# Changing a minibinder against a bacterial antibiotic biosynthesis monooxygenase

Target, antibiotic biosynthesis monooxygenase: MEREVIAIWKVRASETERVLGLLPALAAQTRGEEGNIFYSVYRSETDPNEFILHECYADEHAADAHRKSDHYQNIVVAEIIPHLESRTVTVVKKLL

Starting minibinder: MTPAERIIEEVVYEYRDDDPEEIIEILYRMIESFQRSNDDSEEDREAIEYMRELIRELRLMQQ

Computed backbone of the complex, before any changes:
């Protein structure tokens, strides 16, 4: 069963531009994963430090492979997560 | 609990079924990221100490 995720990252204001610069490589490498169906990154128009990620993986194994990938660990875990003021991750199911 | 500590807890929980050595490596990478920042804030120092304690606990579980 597909795994669809919506994540919201609120970045510490002093780090937002650096994090923004990391997103192109993160997205490209994530989309290169065999099990990634789509990966979309949005920036809030009301809070410039807030990013929304909409992601879908072929199954739970593919979602787990994403979290264990070099690009996830080197970019998201090592360079983004330490500078977040808040992080939410919601597993979702498309209803309509 | 601080926002940084909450986020760190979420990461540890996310990898809870993995080999503890993998979690320890992740925590070291996060510590390095805080240390590369020139922001020597109290919150950052507390987050680093929190992660060092988690690493210590995980190493004890490997014994």
């Amino acid at each position: 069963m597909e795994r669809e995720v919506i994540a919201i990252w609120k970045v510490r204001a002093s780090e937002t531009e650096r994090v923004l610069g990391l997103l192109p490589a993160l997205a490209a490498q994530t989309r290169g994963e065999e099990g990634n169906i789509f990966y979309s990154v949005y920036r809030s128009e009301t809070d410039p430090n807030e990013f929304i990620l909409h992601e879908c993986y072929a199954d739970e194994h593919a979602a787990d492979a994403h979290r264990k990938s070099d690009h996830y660990q080197n970019i998201v875990v090592a360079e983004i997560i330490p500078h977040l003021e808040s992080r939410t991750v919601t597993v979702v199911k498309k209803l309509l | 609990m601080t926002p940084a500590e909450r986020i760190i807890e979420e990461v540890v929980y996310e990898y809870r079924d993995d080999d503890p050595e993998e979690i320890i490596e992740i925590l070291y990478r996060m510590i390095e990221s805080f240390q590369r920042s020139n922001d020597d804030s109290e919150e950052d120092r507390e987050a680093i100490e929190y992660m060092r304690e988690l690493i210590r606990e995980l190493r004890l579980m490997q014994q």

All structures and effects of sequence changes described here are computed predictions, not measurements.

## Leucine in place of Asp18, arginine in place of Ile26

Each step alters the parent, the best design so far. In the starting binder, loop residue Asp18 forms a salt bridge with target Lys68, and Ile26 in helix 2 rests against target Gln73.

The pair is expected to reduce affinity and is dropped. No reliable binding pose emerges; losing the salt bridge may contribute, but the two effects cannot be separated.

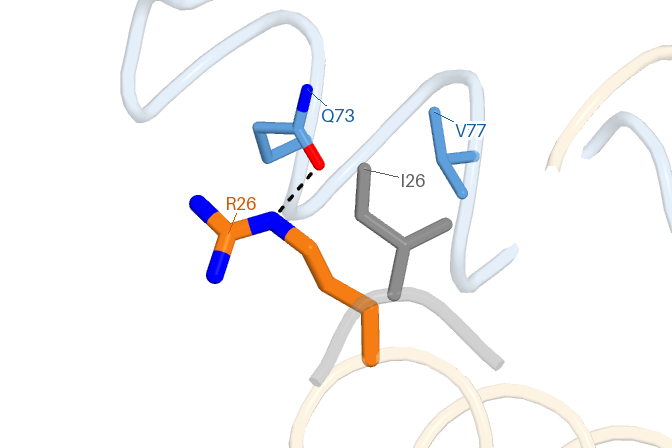
Arginine (orange) in place of Ile26 (gray), with target Gln73 and Val77 (blue). In every panel, a dashed line is a polar contact in that particular model; only those that persist from model to model count as bonds in the text.

## Lysine in place of Val11, methionine in place of Asp18

Binder Val11, in helix 1, makes a hydrophobic contact with target Ile81, while Asp18 pairs with target Lys68.

Predicted affinity falls, so the parent stays. The variant cannot be placed with confidence. A positive charge near target Arg87 could be unfavorable, as could the missing aspartate.

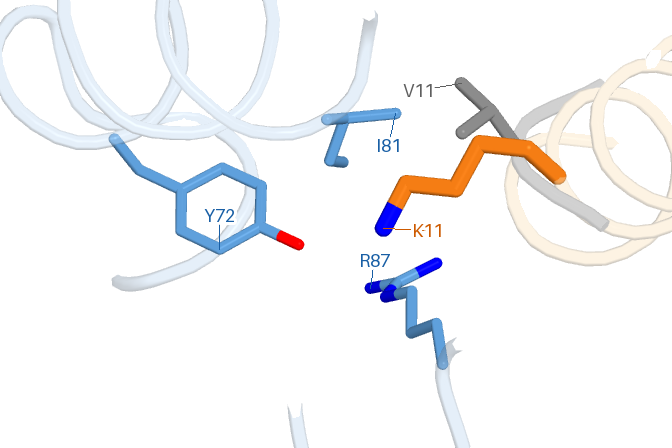
Lysine in place of Val11, overlaid on the parent's pose, with target Tyr72, Ile81 and Arg87.

## Glutamate in place of Val11

Here only the valine touching target Ile81 changes.

Affinity is expected to stay about the same, and valine is retained. The pose is uncertain, so contacts cannot explain why an acid seems tolerated.

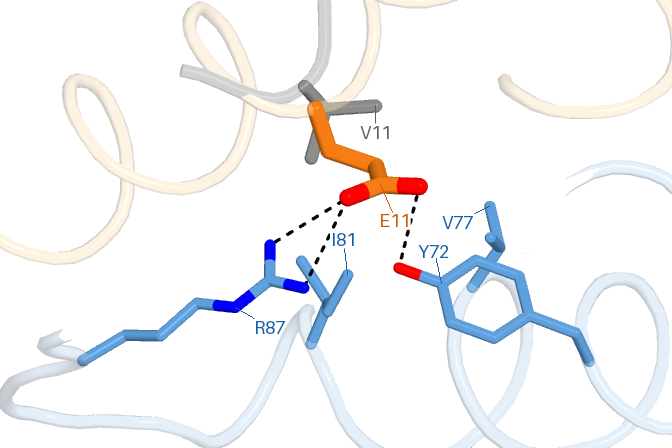
Glutamate in place of Val11, with target Tyr72, Val77, Ile81 and Arg87.

## Lysine in place of Met30

From helix 2, binder Met30 lies against target Val77 and Pro82.

Lysine is expected to reduce affinity and is set aside. There is no dependable pose, but these nonpolar partners would probably offer little compensation for stripping water from a charged amine.

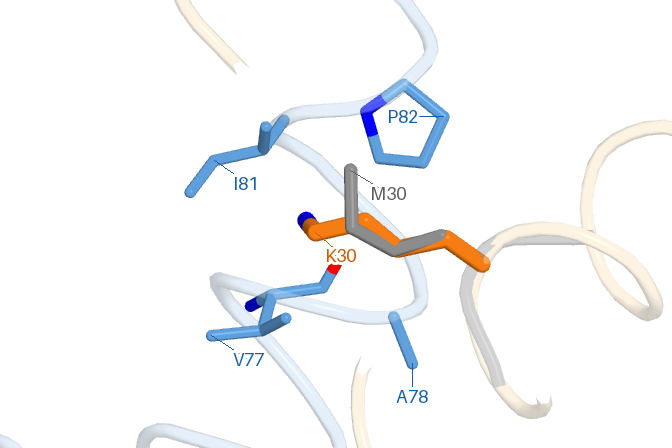
Lysine in place of Met30, overlaid on the parent's pose, with target Val77, Ala78, Ile81 and Pro82.

## Arginine in place of Glu14

Glu14, on the binder's first helix, forms salt bridges with target Arg67 and Arg87.

Reversing the charge lowers predicted affinity, and glutamate stays. Although the new contacts are uncertain, a third arginine would likely turn attraction into repulsion.

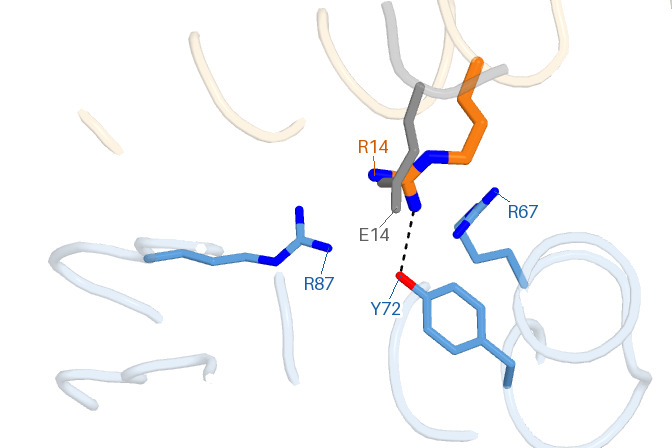
Arginine in place of Glu14, with target Arg67, Tyr72 and Arg87.

## Leucine in place of Arg29

Binder Arg29 reaches from helix 2 to hydrogen-bond with target Gln73 and Asn74.

This change is expected to reduce affinity and is not kept. The binder's placement is unclear, but leucine's side chain cannot form hydrogen bonds, a plausible reason for the loss.

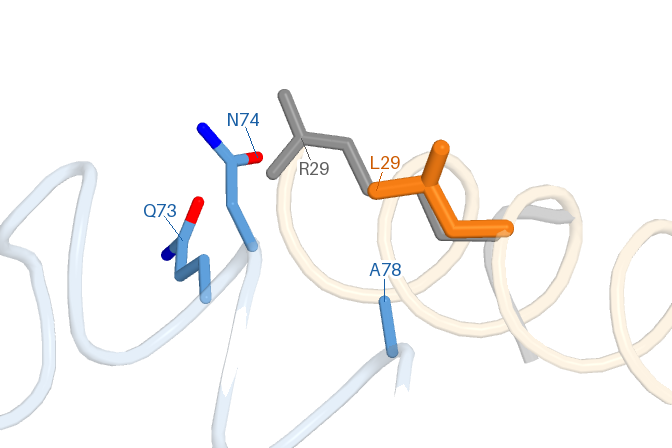
Leucine in place of Arg29, overlaid on the parent's pose, with target Gln73, Asn74 and Ala78.

## Asparagine in place of Arg36

Farther along helix 2, binder Arg36 makes a salt bridge with target Glu79.

Asparagine is expected to enhance affinity, and this variant becomes the parent. Asn36 has no lasting target contact, while binder Ile7 gains one with target Arg87. A small shift in seating may be responsible; a modelled salt bridge is not always worth keeping.

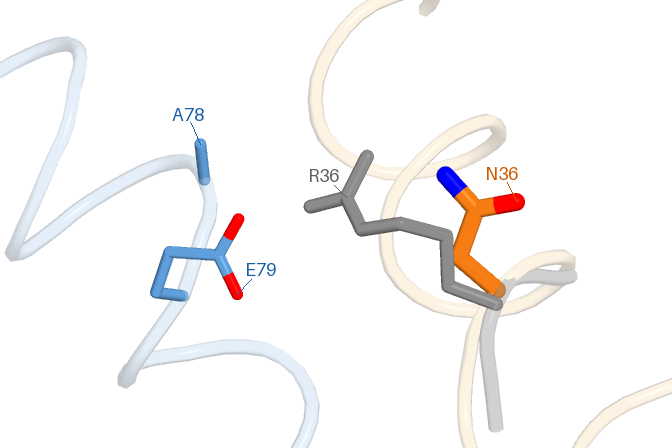
Asparagine in place of Arg36, with target Ala78 and Glu79.

## Glutamine in place of Glu10, lysine in place of Asn38

Binder Glu10, in helix 1, only grazes target Arg87, and loop residue Asn38 has no regular partner on the target.

Predicted affinity rises, and both changes are carried forward. Gln10 lies against target Arg87 and hydrogen-bonds to its backbone and side chain. Lys38 remains unengaged, and binder Met30 loses contact with target Pro82. An amide both donates and accepts hydrogen bonds, which may suit this target strand, though neither change is tested alone.

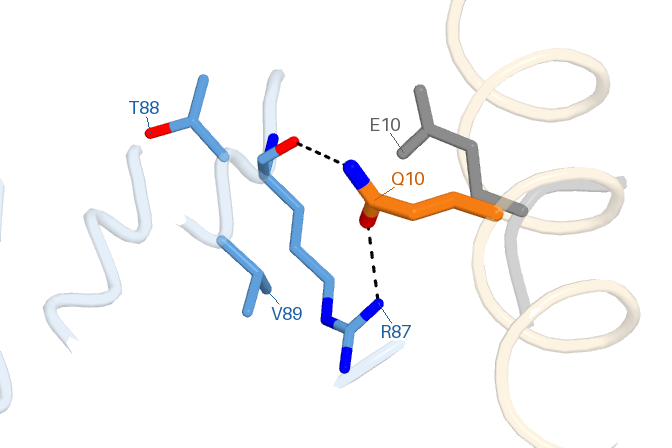
Glutamine in place of Glu10, with target Arg87, Thr88 and Val89.

## Serine in place of Tyr15

In the current parent, Tyr15 of helix 1 leans on target Arg67 and hydrogen-bonds to that residue's backbone and to target Gln73.

The expected result is reduced affinity, so tyrosine remains. Ser15 makes no persistent target contact. It still has a hydroxyl, but presumably lacks the reach and packing surface of the ring.

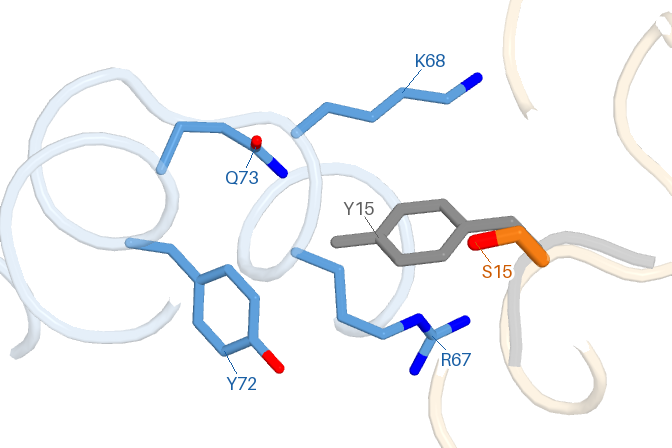
Serine in place of Tyr15, with target Arg67, Lys68, Tyr72 and Gln73.

## Tyrosine in place of Asp18, threonine in place of Arg29

Binder Asp18 pairs with target Lys68 but also sits near the like-charged target Asp64. Arg29 now hydrogen-bonds to target Gln73 and lies along it and target Val77.

Together the changes are expected to reduce affinity, and neither is adopted. Tyr18 hydrogen-bonds to target Asp64 and contacts Lys68, while Thr29 meets only target Ala78. Relieving the repulsion apparently does not make up for the lost salt bridge and arginine contacts.

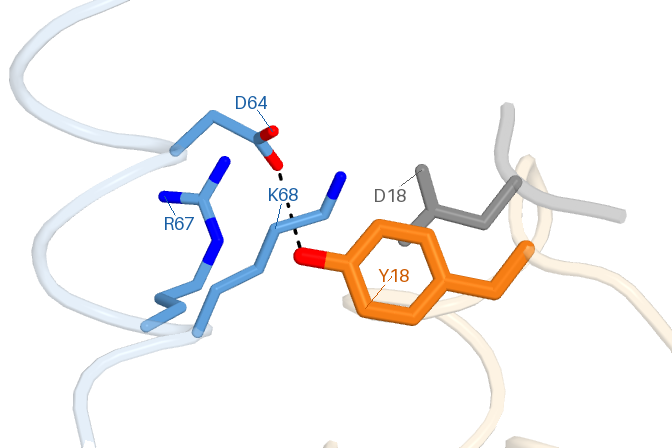
Tyrosine in place of Asp18, with target Asp64, Arg67 and Lys68.

## Glycine in place of Glu25

Glu25, in the binder's second helix, has no consistent contact with the target.

Glycine is expected to enhance affinity and joins the parent. It too stays clear of the target, though binder Arg29 gains a contact with target Ala78. Glycine usually destabilizes helices, and the contacts offer little explanation beyond a possible indirect adjustment.

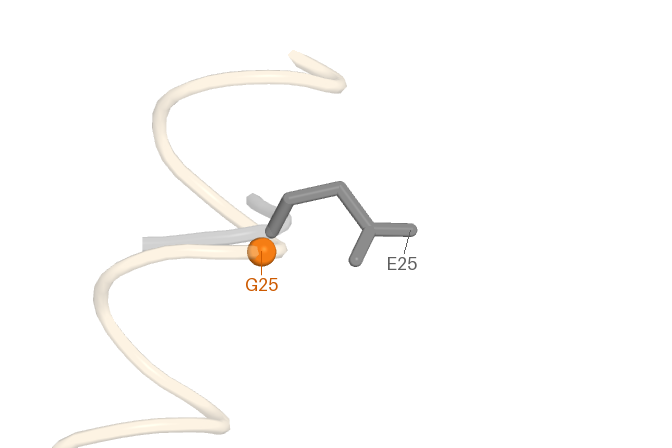
Glycine in place of Glu25, with no target residue near enough to show.

## Valine in place of Ile7, proline in place of Asp44

Binder Ile7, in helix 1, sits against target Leu84, Ser86 and Arg87. Asp44, in helix 3, forms a salt bridge with target Arg12.

A large drop in affinity is predicted, and the pair is discarded. Val7 keeps the same partners, but Pro44 loses the bridge. Binder Arg29 also leaves target Val77 and Ala78, while binder Pro3 and Met30 pick up target Glu85 and Pro82, respectively. Proline, uncharged and prone to disrupt helices, is a plausible cause, but this step does not isolate it.

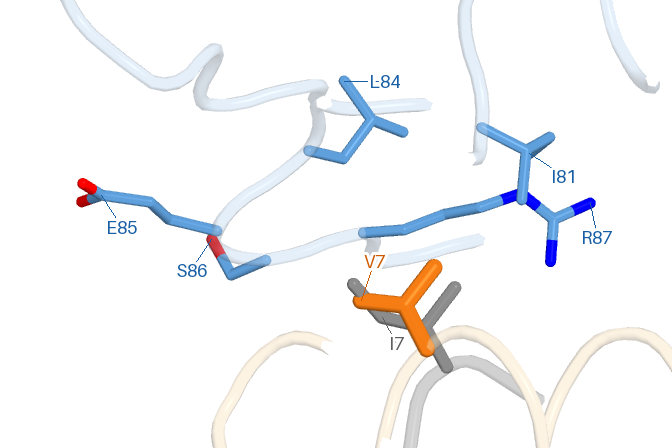
Valine in place of Ile7, with target Ile81, Leu84, Glu85, Ser86 and Arg87.

## Alanine in place of Ile26

In this parent, Ile26 only brushes target Gln73 and Val77.

Trimming it is expected to reduce affinity sharply, so isoleucine stays. Ala26 touches the same residues just as lightly. Elsewhere, binder Tyr15 loses its packing against target Arg67 and binder Arg29 leaves target Val77, although binder Met30 regains target Pro82. Isoleucine's bulk may therefore serve to brace its neighbors.

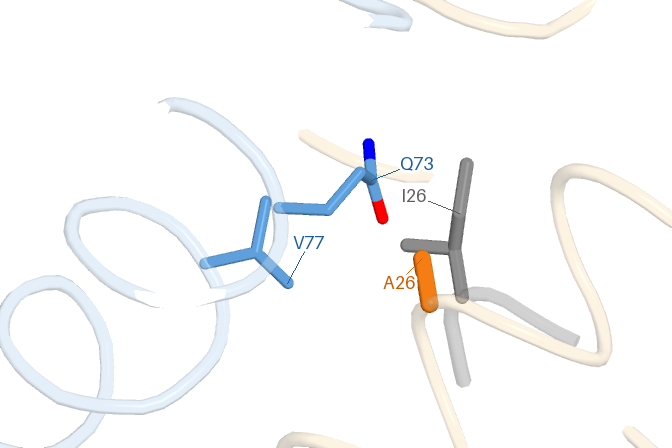
Alanine in place of Ile26, with target Gln73 and Val77.

## Methionine in place of Arg29

Binder Arg29 hydrogen-bonds to target Gln73 and stretches across target Gln73, Val77 and Ala78.

With methionine, predicted affinity is much lower, and the parent stands. No trustworthy pose is available. Taken with the leucine result, this suggests that a nonpolar chain, even a long one, cannot replace arginine's charged, hydrogen-bonding tip.

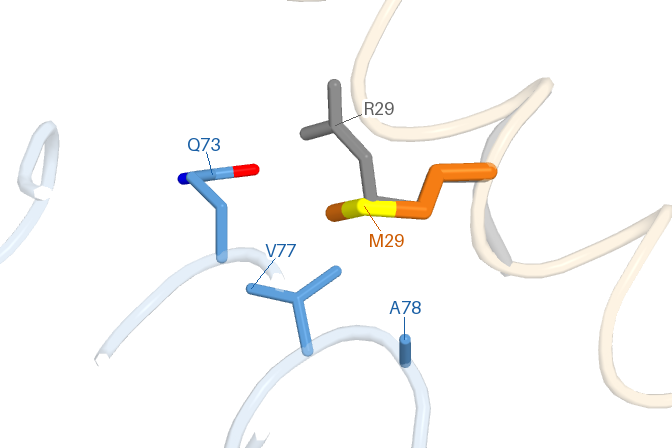
Methionine in place of Arg29, overlaid on the parent's pose, with target Gln73, Val77 and Ala78.

## Phenylalanine in place of Tyr15, proline in place of Arg29

Both original binder residues hydrogen-bond to target Gln73, and Tyr15 also bonds to the backbone of target Arg67.

The combination is expected to reduce affinity greatly and is left behind. Phe15 contacts target Arg67 and Tyr72 without hydrogen bonds, and Pro29 scarcely reaches target Ala78. Binder Ile26 settles against target Val77, and binder Asp18 is no longer close to target Asp64. Lost hydrogen bonds and a proline within helix 2 could both contribute.

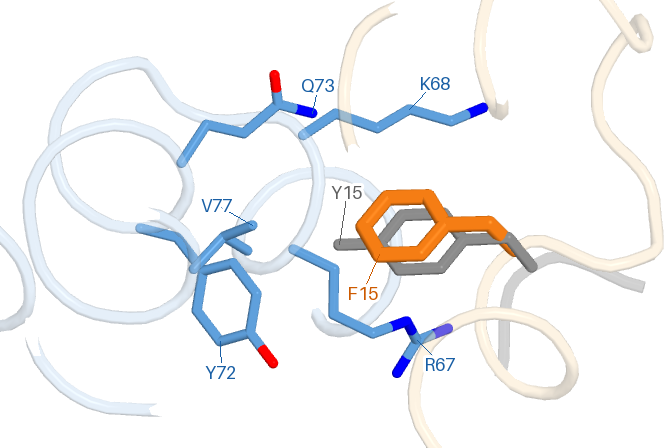
Phenylalanine in place of Tyr15, with target Arg67, Lys68, Tyr72, Gln73 and Val77.

## Serine in place of Ala4, glycine in place of Ser33

Binder Ala4, early in helix 1, has no stable target contact. Ser33, in helix 2, hydrogen-bonds to the backbone of target Ala78 and rests against it and target Pro82.

These changes are expected to enhance affinity substantially, and both are kept. Ser4 hydrogen-bonds to target Arg12, while Gly33 only skims target Ala78, Pro82 and His83. Binder Met30 now meets target Ile81, and binder Lys38 gains packing and a backbone hydrogen bond with target Glu15, though binder Arg29 loses target Val77. The new hydroxyl, a reseating of helix 2, or both may underlie the gain.

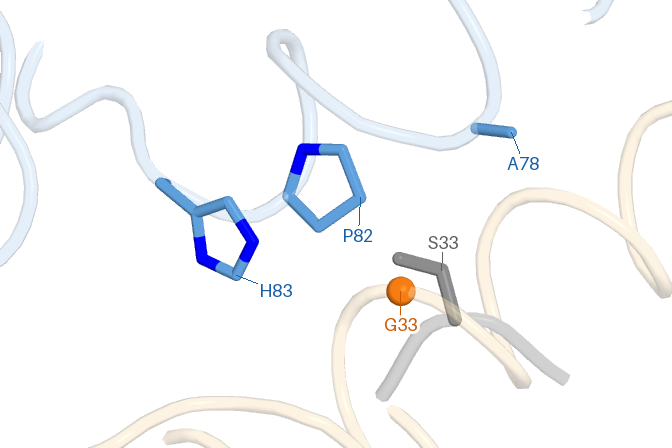
Glycine in place of Ser33, with target Ala78, Pro82 and His83.

## What this target wants from a binder

The best design overall: MTPSERIIEQVVYEYRDDDPEEIIGILYRMIEGFQNSKDDSEEDREAIEYMRELIRELRLMQQ

It carries Ser4, Gln10, Gly25, Gly33, Asn36 and Lys38. Its interface is modelled with confidence, and its predicted affinity is far above that of the starting binder.

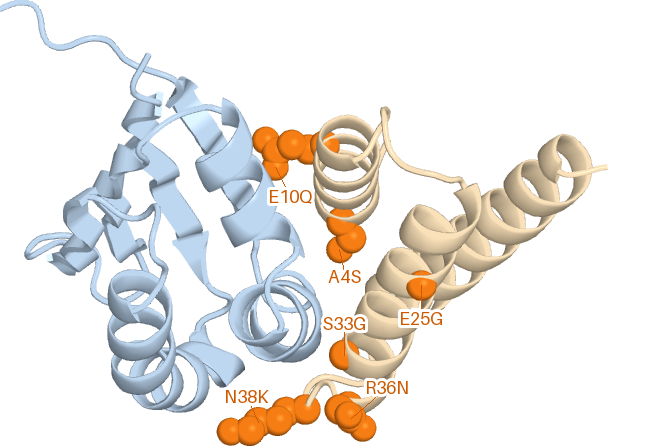
The final complex, with the target pale blue, the binder pale orange and changed side chains as orange spheres.

The predictions favor polar binder side chains matched to the target's basic residues: Glu14 and Gln10 at target Arg87, Asp18 at target Lys68, and Asp44 and Ser4 at target Arg12. Of these, only position 14 is tested alone. Around target Gln73, they favor long hydrogen-bonding side chains, the binder's Tyr15 and Arg29, with bulky Ile26 as a likely support.

Nonpolar packing comes from binder Ile7 near target Leu84, binder Val11 and Met30 on target Ile81, and binder Phe34 on target Pro82. The predictions also prefer smaller residues at three positions in helix 2: Gly25, Asn36 and, together with Ser4, Gly33.

They disfavor a positive charge at binder position 14 or 30, a small side chain at 15 or 26, and nonpolar replacements for Arg29. Proline in the helices also looks risky, although that evidence comes only from paired changes.